User: What is the target, and where does the antibody sit on it?

Model: It is adenosylcobinamide kinase from Acidithrix, possibly just one domain. The site spans the N-terminus, a helix and several loops. All structures and effects here come from prediction, with no binding measured.

User: Here is the target: MKVDKELVVFFGGTRSGKSDIAQKWMERYGQRCTYVATLGQSNDINDRIARHQSRRAYWMSTIELESGDQLVDLIVNATTPLLIDSIGTWLVRYQDFCAPIERLCSALGNRHVPIVVVGEVVGAGVHPESTTTFDFVDKVGLLSGEISNIADQAFLVVANRLMSLELPWWS

And the starting antibody Fv: VH: EVQLQQSGPVLVKPGASVKISCKASGYTFTSLNIHWVRQSNGKSLEWIGRIYPGDGYISYKHNFKDKASLTVDKSSSTAYMELHSLTSEDSAVYYCARDPLDYWGQGTTLTVSS VL: QAVVTQESALTTSPGETVTLTCRSSTGNKDQLENTNWVQEKPDHLFTGLIAGTDYRLPGVPARFSGSLIGDKAALTITGAQTEDEAIYFCALWDGTQTVFGGGTKLTVL

A model of the two together, with the target as the first chain:
Amino acid sequence: MKVDKELVVFFGGTRSGKSDIAQKWMERYGQRCTYVATLGQSNDINDRIARHQSRRAYWMSTIELESGDQLVDLIVNATTPLLIDSIGTWLVRYQDFCAPIERLCSALGNRHVPIVVVGEVVGAGVHPESTTTFDFVDKVGLLSGEISNIADQAFLVVANRLMSLELPWWS
Amino acid sequence: EVQLQQSGPVLVKPGASVKISCKASGYTFTSLNIHWVRQSNGKSLEWIGRIYPGDGYISYKHNFKDKASLTVDKSSSTAYMELHSLTSEDSAVYYCARDPLDYWGQGTTLTVSS
Amino acid sequence: QAVVTQESALTTSPGETVTLTCRSSTGNKDQLENTNWVQEKPDHLFTGLIAGTDYRLPGVPARFSGSLIGDKAALTITGAQTEDEAIYFCALWDGTQTVFGGGTKLTVL
């Protein structure tokens, strides 16, 4: 049974509830977990972390990445379930969003612990403003597809509601 | 106040099945796993398994996988353990406990006797 | 499967400091960093004391503390009281199951 090292992905837009639902999912593992904040300190991320820390002081510790490259090492060396929030904000750490996607997916595939990943829903935006915005959308789309293909379960989160995503019938 | 109230003692014959209940109160039942543990000979503790009431996700100790069946009823905040194909070696006191093993039920004595 | 070893019995006196230990046969530090301590008092009264090796659970007296000492998890009672006479179990999560130690009978005076 691979439940002790499952990979689960929650996709959603801004304020969809994806982080909160992913954190709730971690409760099932019945042990202390590690929340990985992939983007460095920002007011939105710090406010979200502060709100959750008081409720989960024992159950969830937080690691804020110092660099994007740290994420793969955390996955390889993990001894507690990980919640990675998020893959989109991980890409932002890299110049031109040129992140080591293949190394990340290899680490996720060889994981020794349960891992929950939060991802963004992009490409449905109404105001693409720049080449940087298009490049980001393309890279998030690619990464999301790669992770979803290796995940044991994938979900779409909209307005605090959850939809299970199934693999295509030819899989 | 957190409380786990278990069903009363049970006397059954070998080969029977029994269902033990554990009613939780004083906290959000769906947020913490419920563990099941037995104590034989008044000292040694043996973990049977746990269930996450939020979605019913279960982990069993390997040797209990065919012996025990864990369920929950969210509407009554009650966890259940059904024990199957009982033998005299299953006679013990059975406990429920919530994560992280902080609060325990009062125990349910199971006697399997021919 | 991991075997969890505890002292079978320890004796102390009121006011003394006593340390109970918990060792895993695998020696895996990660399991020892996720250790629970549980107290059993007469009439099968079980109460959790420590979770996550060093986190004192709410309502537990401050004289109880948890730590790692070398290759062992430890429960320390600083200034033992007569009411601390009990059996103490440690429990480890080994990745798939919880494994209990055999318990330490603590006698106070």
């Amino acid at each position: 049974m691979k439940v002790d090292k499952e990979l689960v992905v929650f996709f959603g837009g801004t304020r969809s509830g994806k982080s909160d639902i992913a954190q709730k999912w971690m409760e099932r593992y019945g042990q202390r977990c590690t929340y990985v904040a992939t983007l460095g300190q920002s007011n939105d991320i710090n406010d979200r972390i502060a709100r959750h820390q008081s409720r989960r002081a024992y159950w969830m510790s937080t690691i804020e990445l110092e660099s994007g490259d740290q994420l793969v090492d955390l996955i390889v060396n993990a001894t507690t379930p990980l919640l990675i929030d998020s893959i989109g904000t991980w890409l932002v750490r890299y110049q031109d969003f040129c992140a080591p996607i293949e190394r990340l997916c290899s680490a996720l595939g060889n994981r020794h612990v349960p891992i929950v990943v939060v991802g963004e829903v992009v490409g449905a935006g109404v105001h693409p403003e720049s080449t940087t915005t298009f490049d980001f959308v393309d890279k998030v789309g690619l990464l999301s597809g790669e992770i979803s293909n290796i995940a044991d379960q994938a979900f779409l989160v909209v307005a605090n509601r959850l939809m299970s995503l199934e693999l295509p019938w030819w899989s | 106040e957190v409380q786990l109230q278990q069903s009363g003692p049970v006397l059954v014959k070998p080969g029977a099945s029994v269902k033990i209940s554990c009613k939780a109160s004083g906290y959000t039942f769906t947020s913490l796993n419920i563990h099941w543990v037995r104590q034989s000979n008044g000292k040694s503790l043996e973990w049977i398994g746990r269930i996450y009431p939020g979605d019913g996700y279960i982990s069993y100790k390997h040797n209990f996988k065919d012996k025990a069946s864990l369920t929950v009823d969210k509407s009554s905040s009650t966890a259940y353990m059904e024990l199957h194909s009982l033998t005299s070696e299953d006679s013990a006191v059975y406990y429920c406990a919530r994560d992280p093993l902080d609060y325990w039920g009062q125990g349910t004595t199971l006697t399997v006797s021919s | 499967q991991a075997v969890v070893t505890q002292e079978s019995a320890l004796t102390t006196s009121p006011g003394e400091t006593v340390t109970l230990t918990c060792r895993s046969s695998t020696g895996n530090k990660d399991q020892l960093e996720n250790t629970n301590w549980v107290q059993e008092k007469p009439d099968h009264l079980f109460t959790g004391l420590i979770a996550g090796t060093d986190y004192r659970l709410p309502g537990v007296p401050a004289r109880f503390s948890g730590s790692l000492i070398g290759d062992k998890a430890a429960l320390t009672i600083t200034g033992a009281q007569t009411e601390d006479e009990a059996i103490y179990f440690c429990a480890l999560w080994d990745g798939t199951q919880t494994v209990f130690g055999g318990g330490t009978k603590l006698t106070v005076l």

I number each chain sequentially, with H: for heavy, L: for light and no prefix for target residues. What does L:D30Q/L:E33G do? In CDR-L1, L:Asp30 rests against Thr79, while L:Glu33 has no lasting target contact.

Model: The pair is predicted to boost binding and becomes the parent. L:Gln30 still rests on Thr79, and L:Gly33 stays out of contact. Shedding negative charge or loosening the loop may help, but neither mutation can be credited alone.

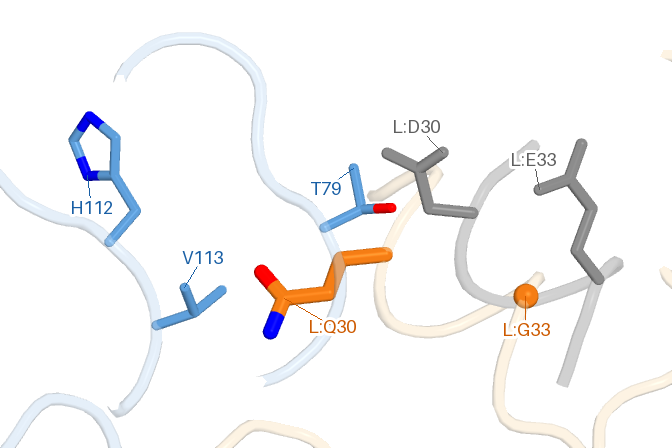
L:D30Q/L:E33G near target Thr79, His112 and Val113, with old side chains gray, new ones orange and target residues blue. Throughout, dashed lines are the polar contacts of just the one model drawn; the discussion ignores those that don't recur across predictions.

User: What about H:N33R/H:R50K? H:Asn33 grazes Glu27, Arg28 and Gly30, and H:Arg50 hydrogen-bonds to the Tyr29 backbone.

Model: This mutant is predicted to diminish binding sharply, and the model cannot place it reliably. Arginine may crowd the end of the target helix, or lysine may miss the backbone bond.

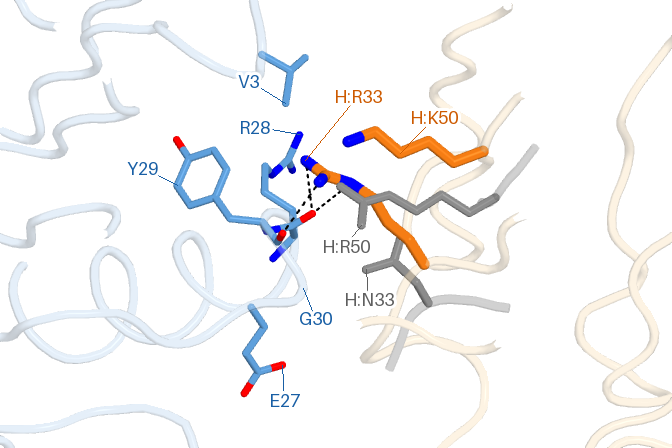
H:N33R/H:R50K beside target Glu27, Arg28, Tyr29 and Gly30.

User: And H:Y52H? This CDR-H2 tyrosine hydrogen-bonds to Glu27 and lies against both Glu27 and Arg28.

Model: A large drop in binding is predicted. Histidine keeps those contacts, but L:Gly52 loses its backbone hydrogen bond to Tyr58. The smaller ring may shift how the antibody sits, though the local contacts don't explain so large a loss.

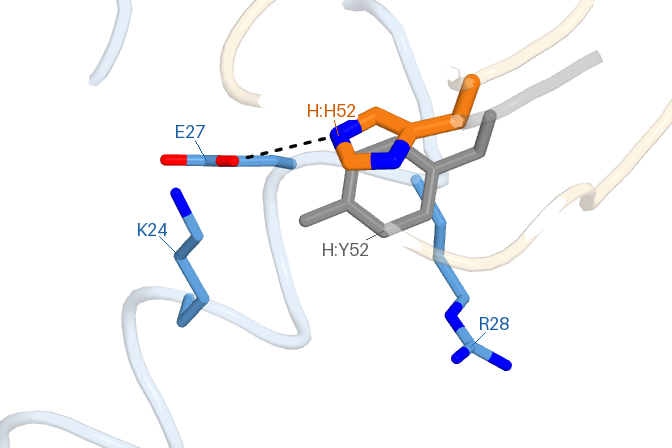
H:Y52H with target Lys24, Glu27 and Arg28.

User: How does H:N33F/L:Y55H fare? H:Asn33 lightly touches Glu27, Arg28 and Gly30, while L:Tyr55 in CDR-L2 leans on Tyr58.

Model: Together they are predicted to diminish binding greatly, leaving no trustworthy arrangement. Phenylalanine may be too bulky, as arginine may be here, or histidine may cover Tyr58 poorly.

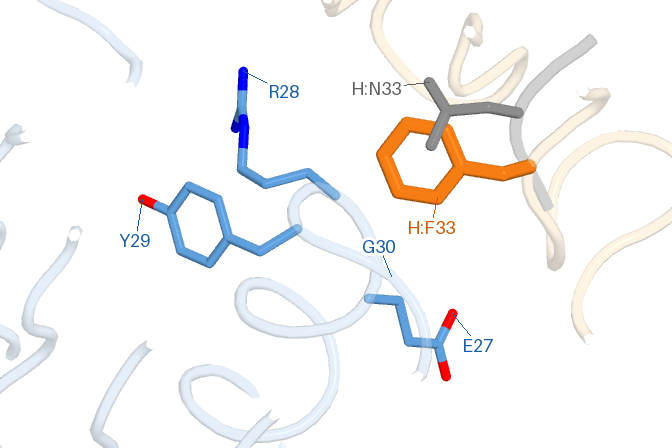
H:N33F near target Glu27, Arg28, Tyr29 and Gly30.

User: In CDR-H3, H:Pro100 nestles against Tyr58 and Trp59. What happens with H:P100E?

Model: Predicted binding diminishes. Glutamate still touches Tyr58 and adds a hydrogen bond to it, but loses Trp59. A compact nonpolar ring probably suits this aromatic patch better than a flexible, charged side chain.

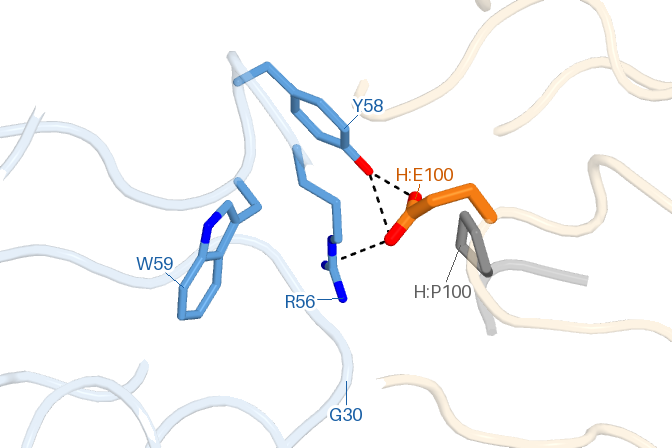
H:P100E with target Tyr58 and Trp59.

User: What about L:Y55G, removing the ring that leans on Tyr58?

Model: That is predicted to diminish binding severely, and the docking becomes uncertain. Glycine has no side chain to offer Tyr58, so the aromatic contact seems important, though added loop flexibility could also matter.

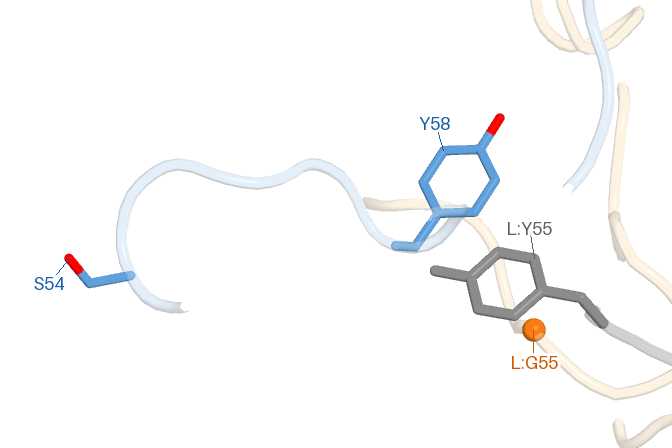
L:Y55G near target Ser54 and Tyr58.

User: H:Ser31 in CDR-H1 hydrogen-bonds to Lys24. What does H:S31K do?

Model: Binding is predicted to fall steeply, with no dependable placement. Lysine cannot accept a hydrogen bond from Lys24, and its length and positive charge probably fit poorly there.

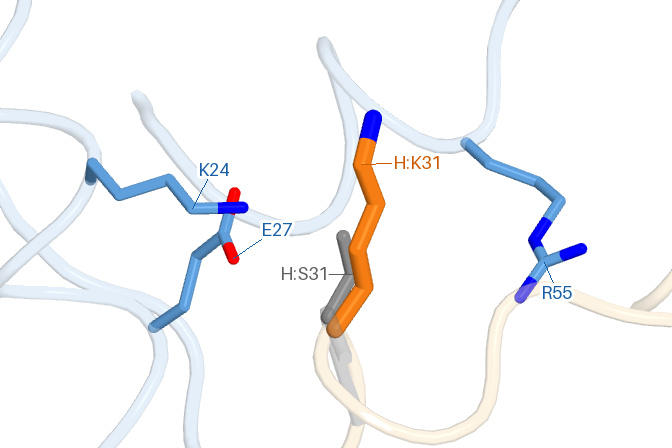
H:S31K with target Lys24, Glu27 and Arg55.

User: And next door, H:L32V? The leucine presses on Trp59.

Model: This mutation is predicted to diminish binding. Valine makes no stable target contact, probably being too short to reach Trp59. H:Tyr57 gains a hydrogen bond to the Val3 backbone, apparently without compensating.

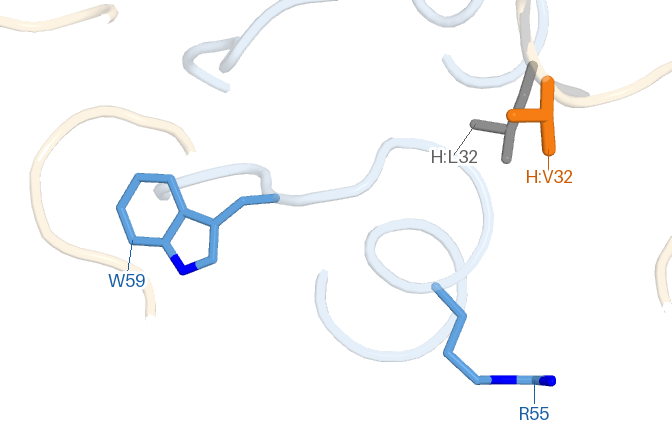
H:L32V near target Arg55 and Trp59.

User: What about L:T53A/L:Q97H? These residues, in CDR-L2 and CDR-L3, have no persistent target contact.

Model: The prediction is diminished binding. Neither replacement engages the target either, so contacts don't explain it. An effect on loop shape is possible.

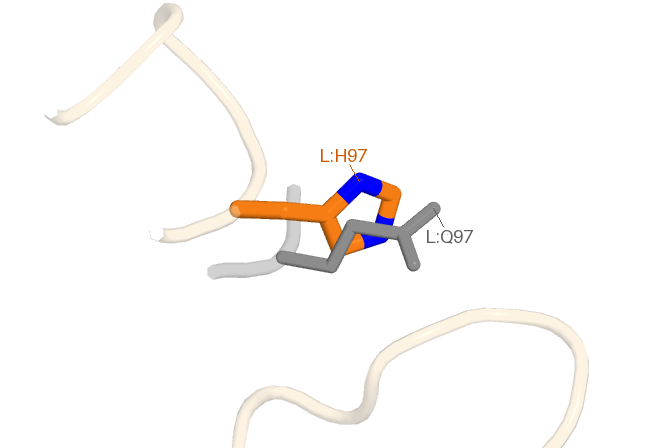
L:Q97H, with no target residue close enough to draw.

User: Consider H:G54K/L:T96A. H:Gly54 in CDR-H2 has no regular target contact, and L:Thr96 in CDR-L3 just brushes Asp4.

Model: The combination is predicted to diminish binding markedly, and its position on the target is unresolved. Lysine might strain a turn that needs glycine, but this mutant alone cannot separate the two mutations.

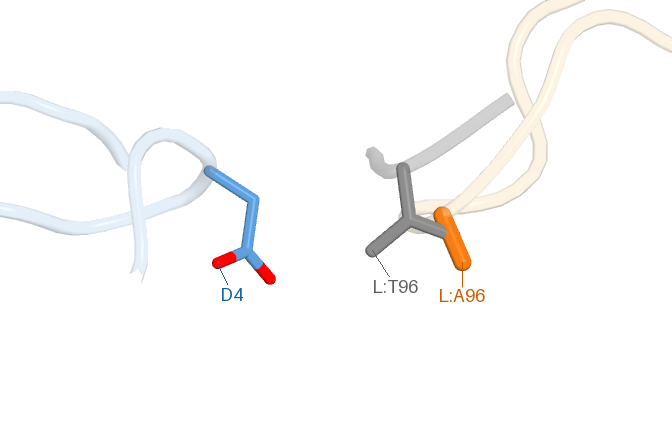
L:T96A near target Asp4, with the mutant overlaid on the parent's pose.

User: How about H:D55Y/L:W93T? H:Asp55 forms a salt bridge with Arg28, and L:Trp93 skims Gln31.

Model: A heavy loss of binding is predicted, without a credible complex. Tyrosine cannot supply the salt bridge's negative charge, and threonine removes a large ring from CDR-L3. Either could be responsible.

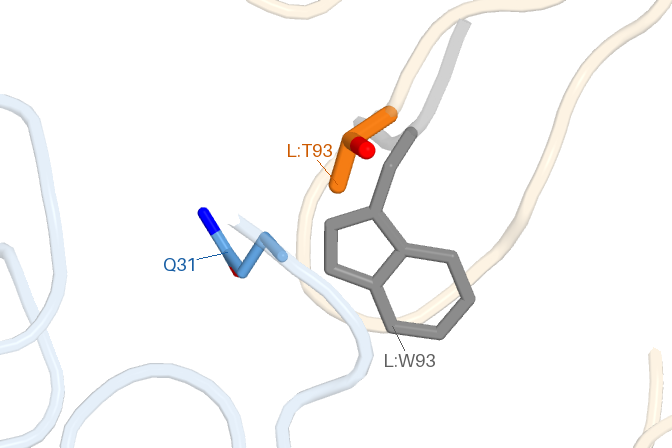
L:W93T near target Gln31, with the mutant overlaid on the parent's pose.

User: And H:D55Y/L:A51W? That changes the same Arg28 partner, plus a framework alanine lying against Tyr58.

Model: It too is predicted to diminish binding greatly, with no clear docking. Tryptophan may overfill the space beside Tyr58. Both mutants carrying H:D55Y fare badly, which suggests the salt bridge matters without isolating it.

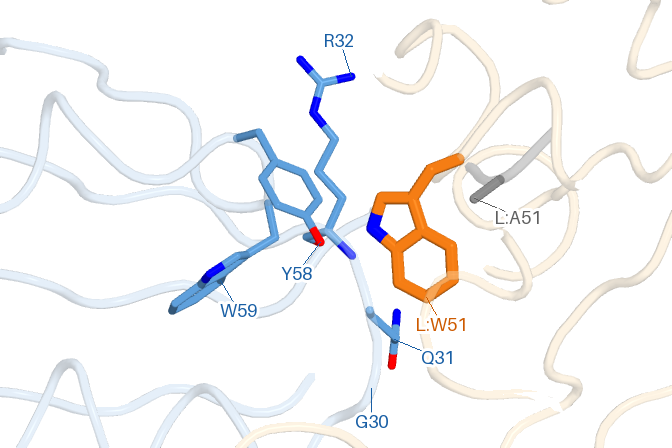
L:A51W among target Gln31, Arg32, Tyr58 and Trp59.

User: What does L:T96A do alone, replacing the threonine that brushes Asp4?

Model: It is predicted to boost binding and joins L:D30Q/L:E33G in the new parent. Alanine settles against Met1, so a small nonpolar side chain may let the target's N-terminus fit more closely. This also points to H:G54K as the likely problem in the earlier pair.

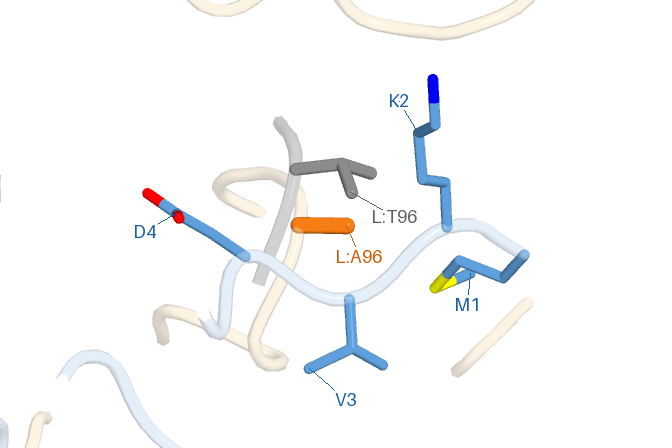
L:T96A with target Met1, Lys2, Val3 and Asp4.

User: What about H:S31Y, at the serine that hydrogen-bonds to Lys24?

Model: Predicted binding diminishes drastically, and no convincing placement emerges. Tyrosine retains a hydroxyl but holds it much farther out. Since lysine also fares badly, this position probably needs a small side chain.

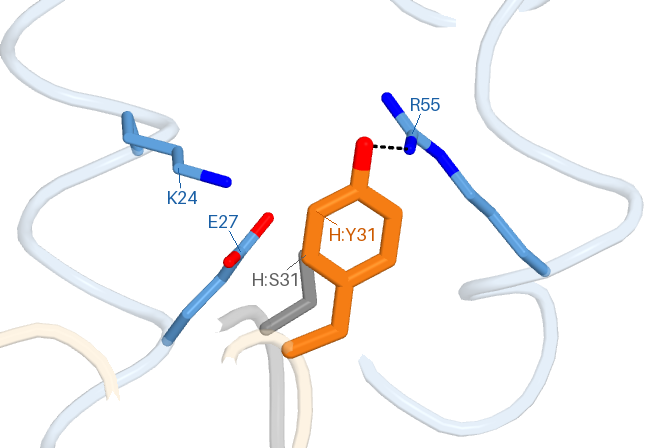
H:S31Y with target Lys24, Glu27 and Arg55.

User: And H:Y57N? In this parent, the CDR-H2 tyrosine hydrogen-bonds to Asp4 and lies across Arg28 and Tyr29.

Model: The swap is predicted to diminish binding. Asparagine only grazes Val3, and L:Trp93 loses its hydrogen bond and packing with Gln31. H:Asn33 shifts its backbone bond from Glu27 to Arg28, and L:Tyr55 gains contact with Ala57. The long aromatic side chain probably bridges the helix and N-terminus in a way asparagine cannot.

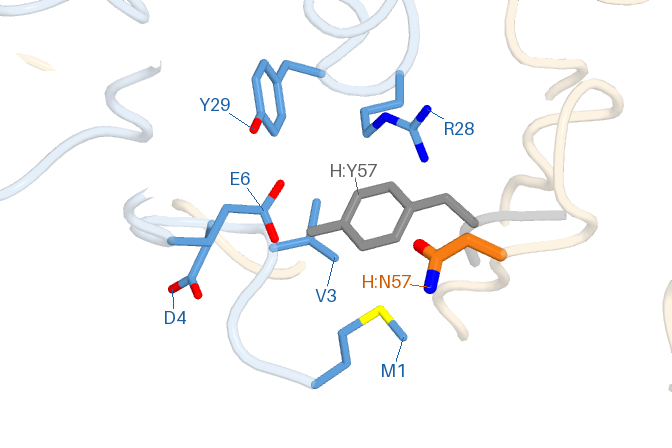
H:Y57N near target Val3, Asp4, Arg28 and Tyr29.

User: Which design is best overall?

Model: The one carrying L:D30Q/L:E33G/L:T96A. It is predicted to boost binding greatly over the start, with moderate confidence in the modelled interface.

Its sequence is: VH: EVQLQQSGPVLVKPGASVKISCKASGYTFTSLNIHWVRQSNGKSLEWIGRIYPGDGYISYKHNFKDKASLTVDKSSSTAYMELHSLTSEDSAVYYCARDPLDYWGQGTTLTVSS VL: QAVVTQESALTTSPGETVTLTCRSSTGNKQQLGNTNWVQEKPDHLFTGLIAGTDYRLPGVPARFSGSLIGDKAALTITGAQTEDEAIYFCALWDGAQTVFGGGTKLTVL

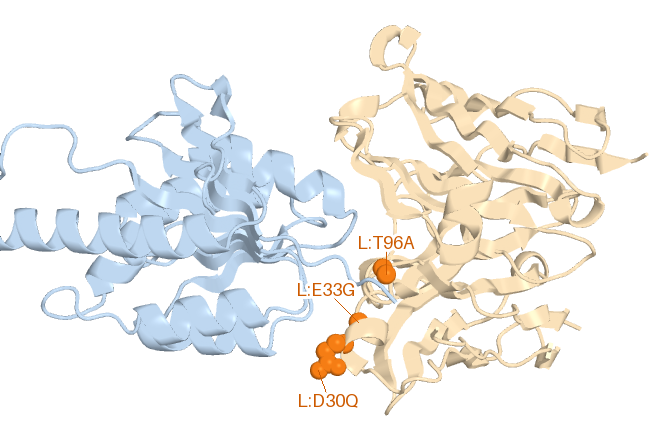
The final complex, with the target pale blue, the binder pale orange and side chains that differ from the start as orange spheres.

User: So what does this target want from a binder?

Model: Along the helix, the predictions favor small, polar H:Ser31 at Lys24, aromatic H:Tyr52 at Glu27 and Arg28, and H:Tyr57 reaching from Arg28 and Tyr29 to Asp4. Acidic H:Asp55 opposite Arg28 and the backbone bonds from H:Asn33 and H:Arg50 also look worth keeping, though that evidence comes only from paired mutations.

At Tyr58 and Trp59, they favor nonpolar and aromatic cover from H:Leu32, H:Pro100 and L:Tyr55. At the edges, they favor small L:Ala96 against Met1 and the uncharged L:Gln30/L:Gly33 pair. The final model also has L:Asp54 in a salt bridge with Arg32, L:Trp93 on Gln31 and a backbone bond between L:Gly95 and Asp4.

They argue against bulk at H:Ser31, charge at H:Pro100, shrinking the side chains that cover the helix or aromatic patch, and probably replacing H:Gly54 with lysine.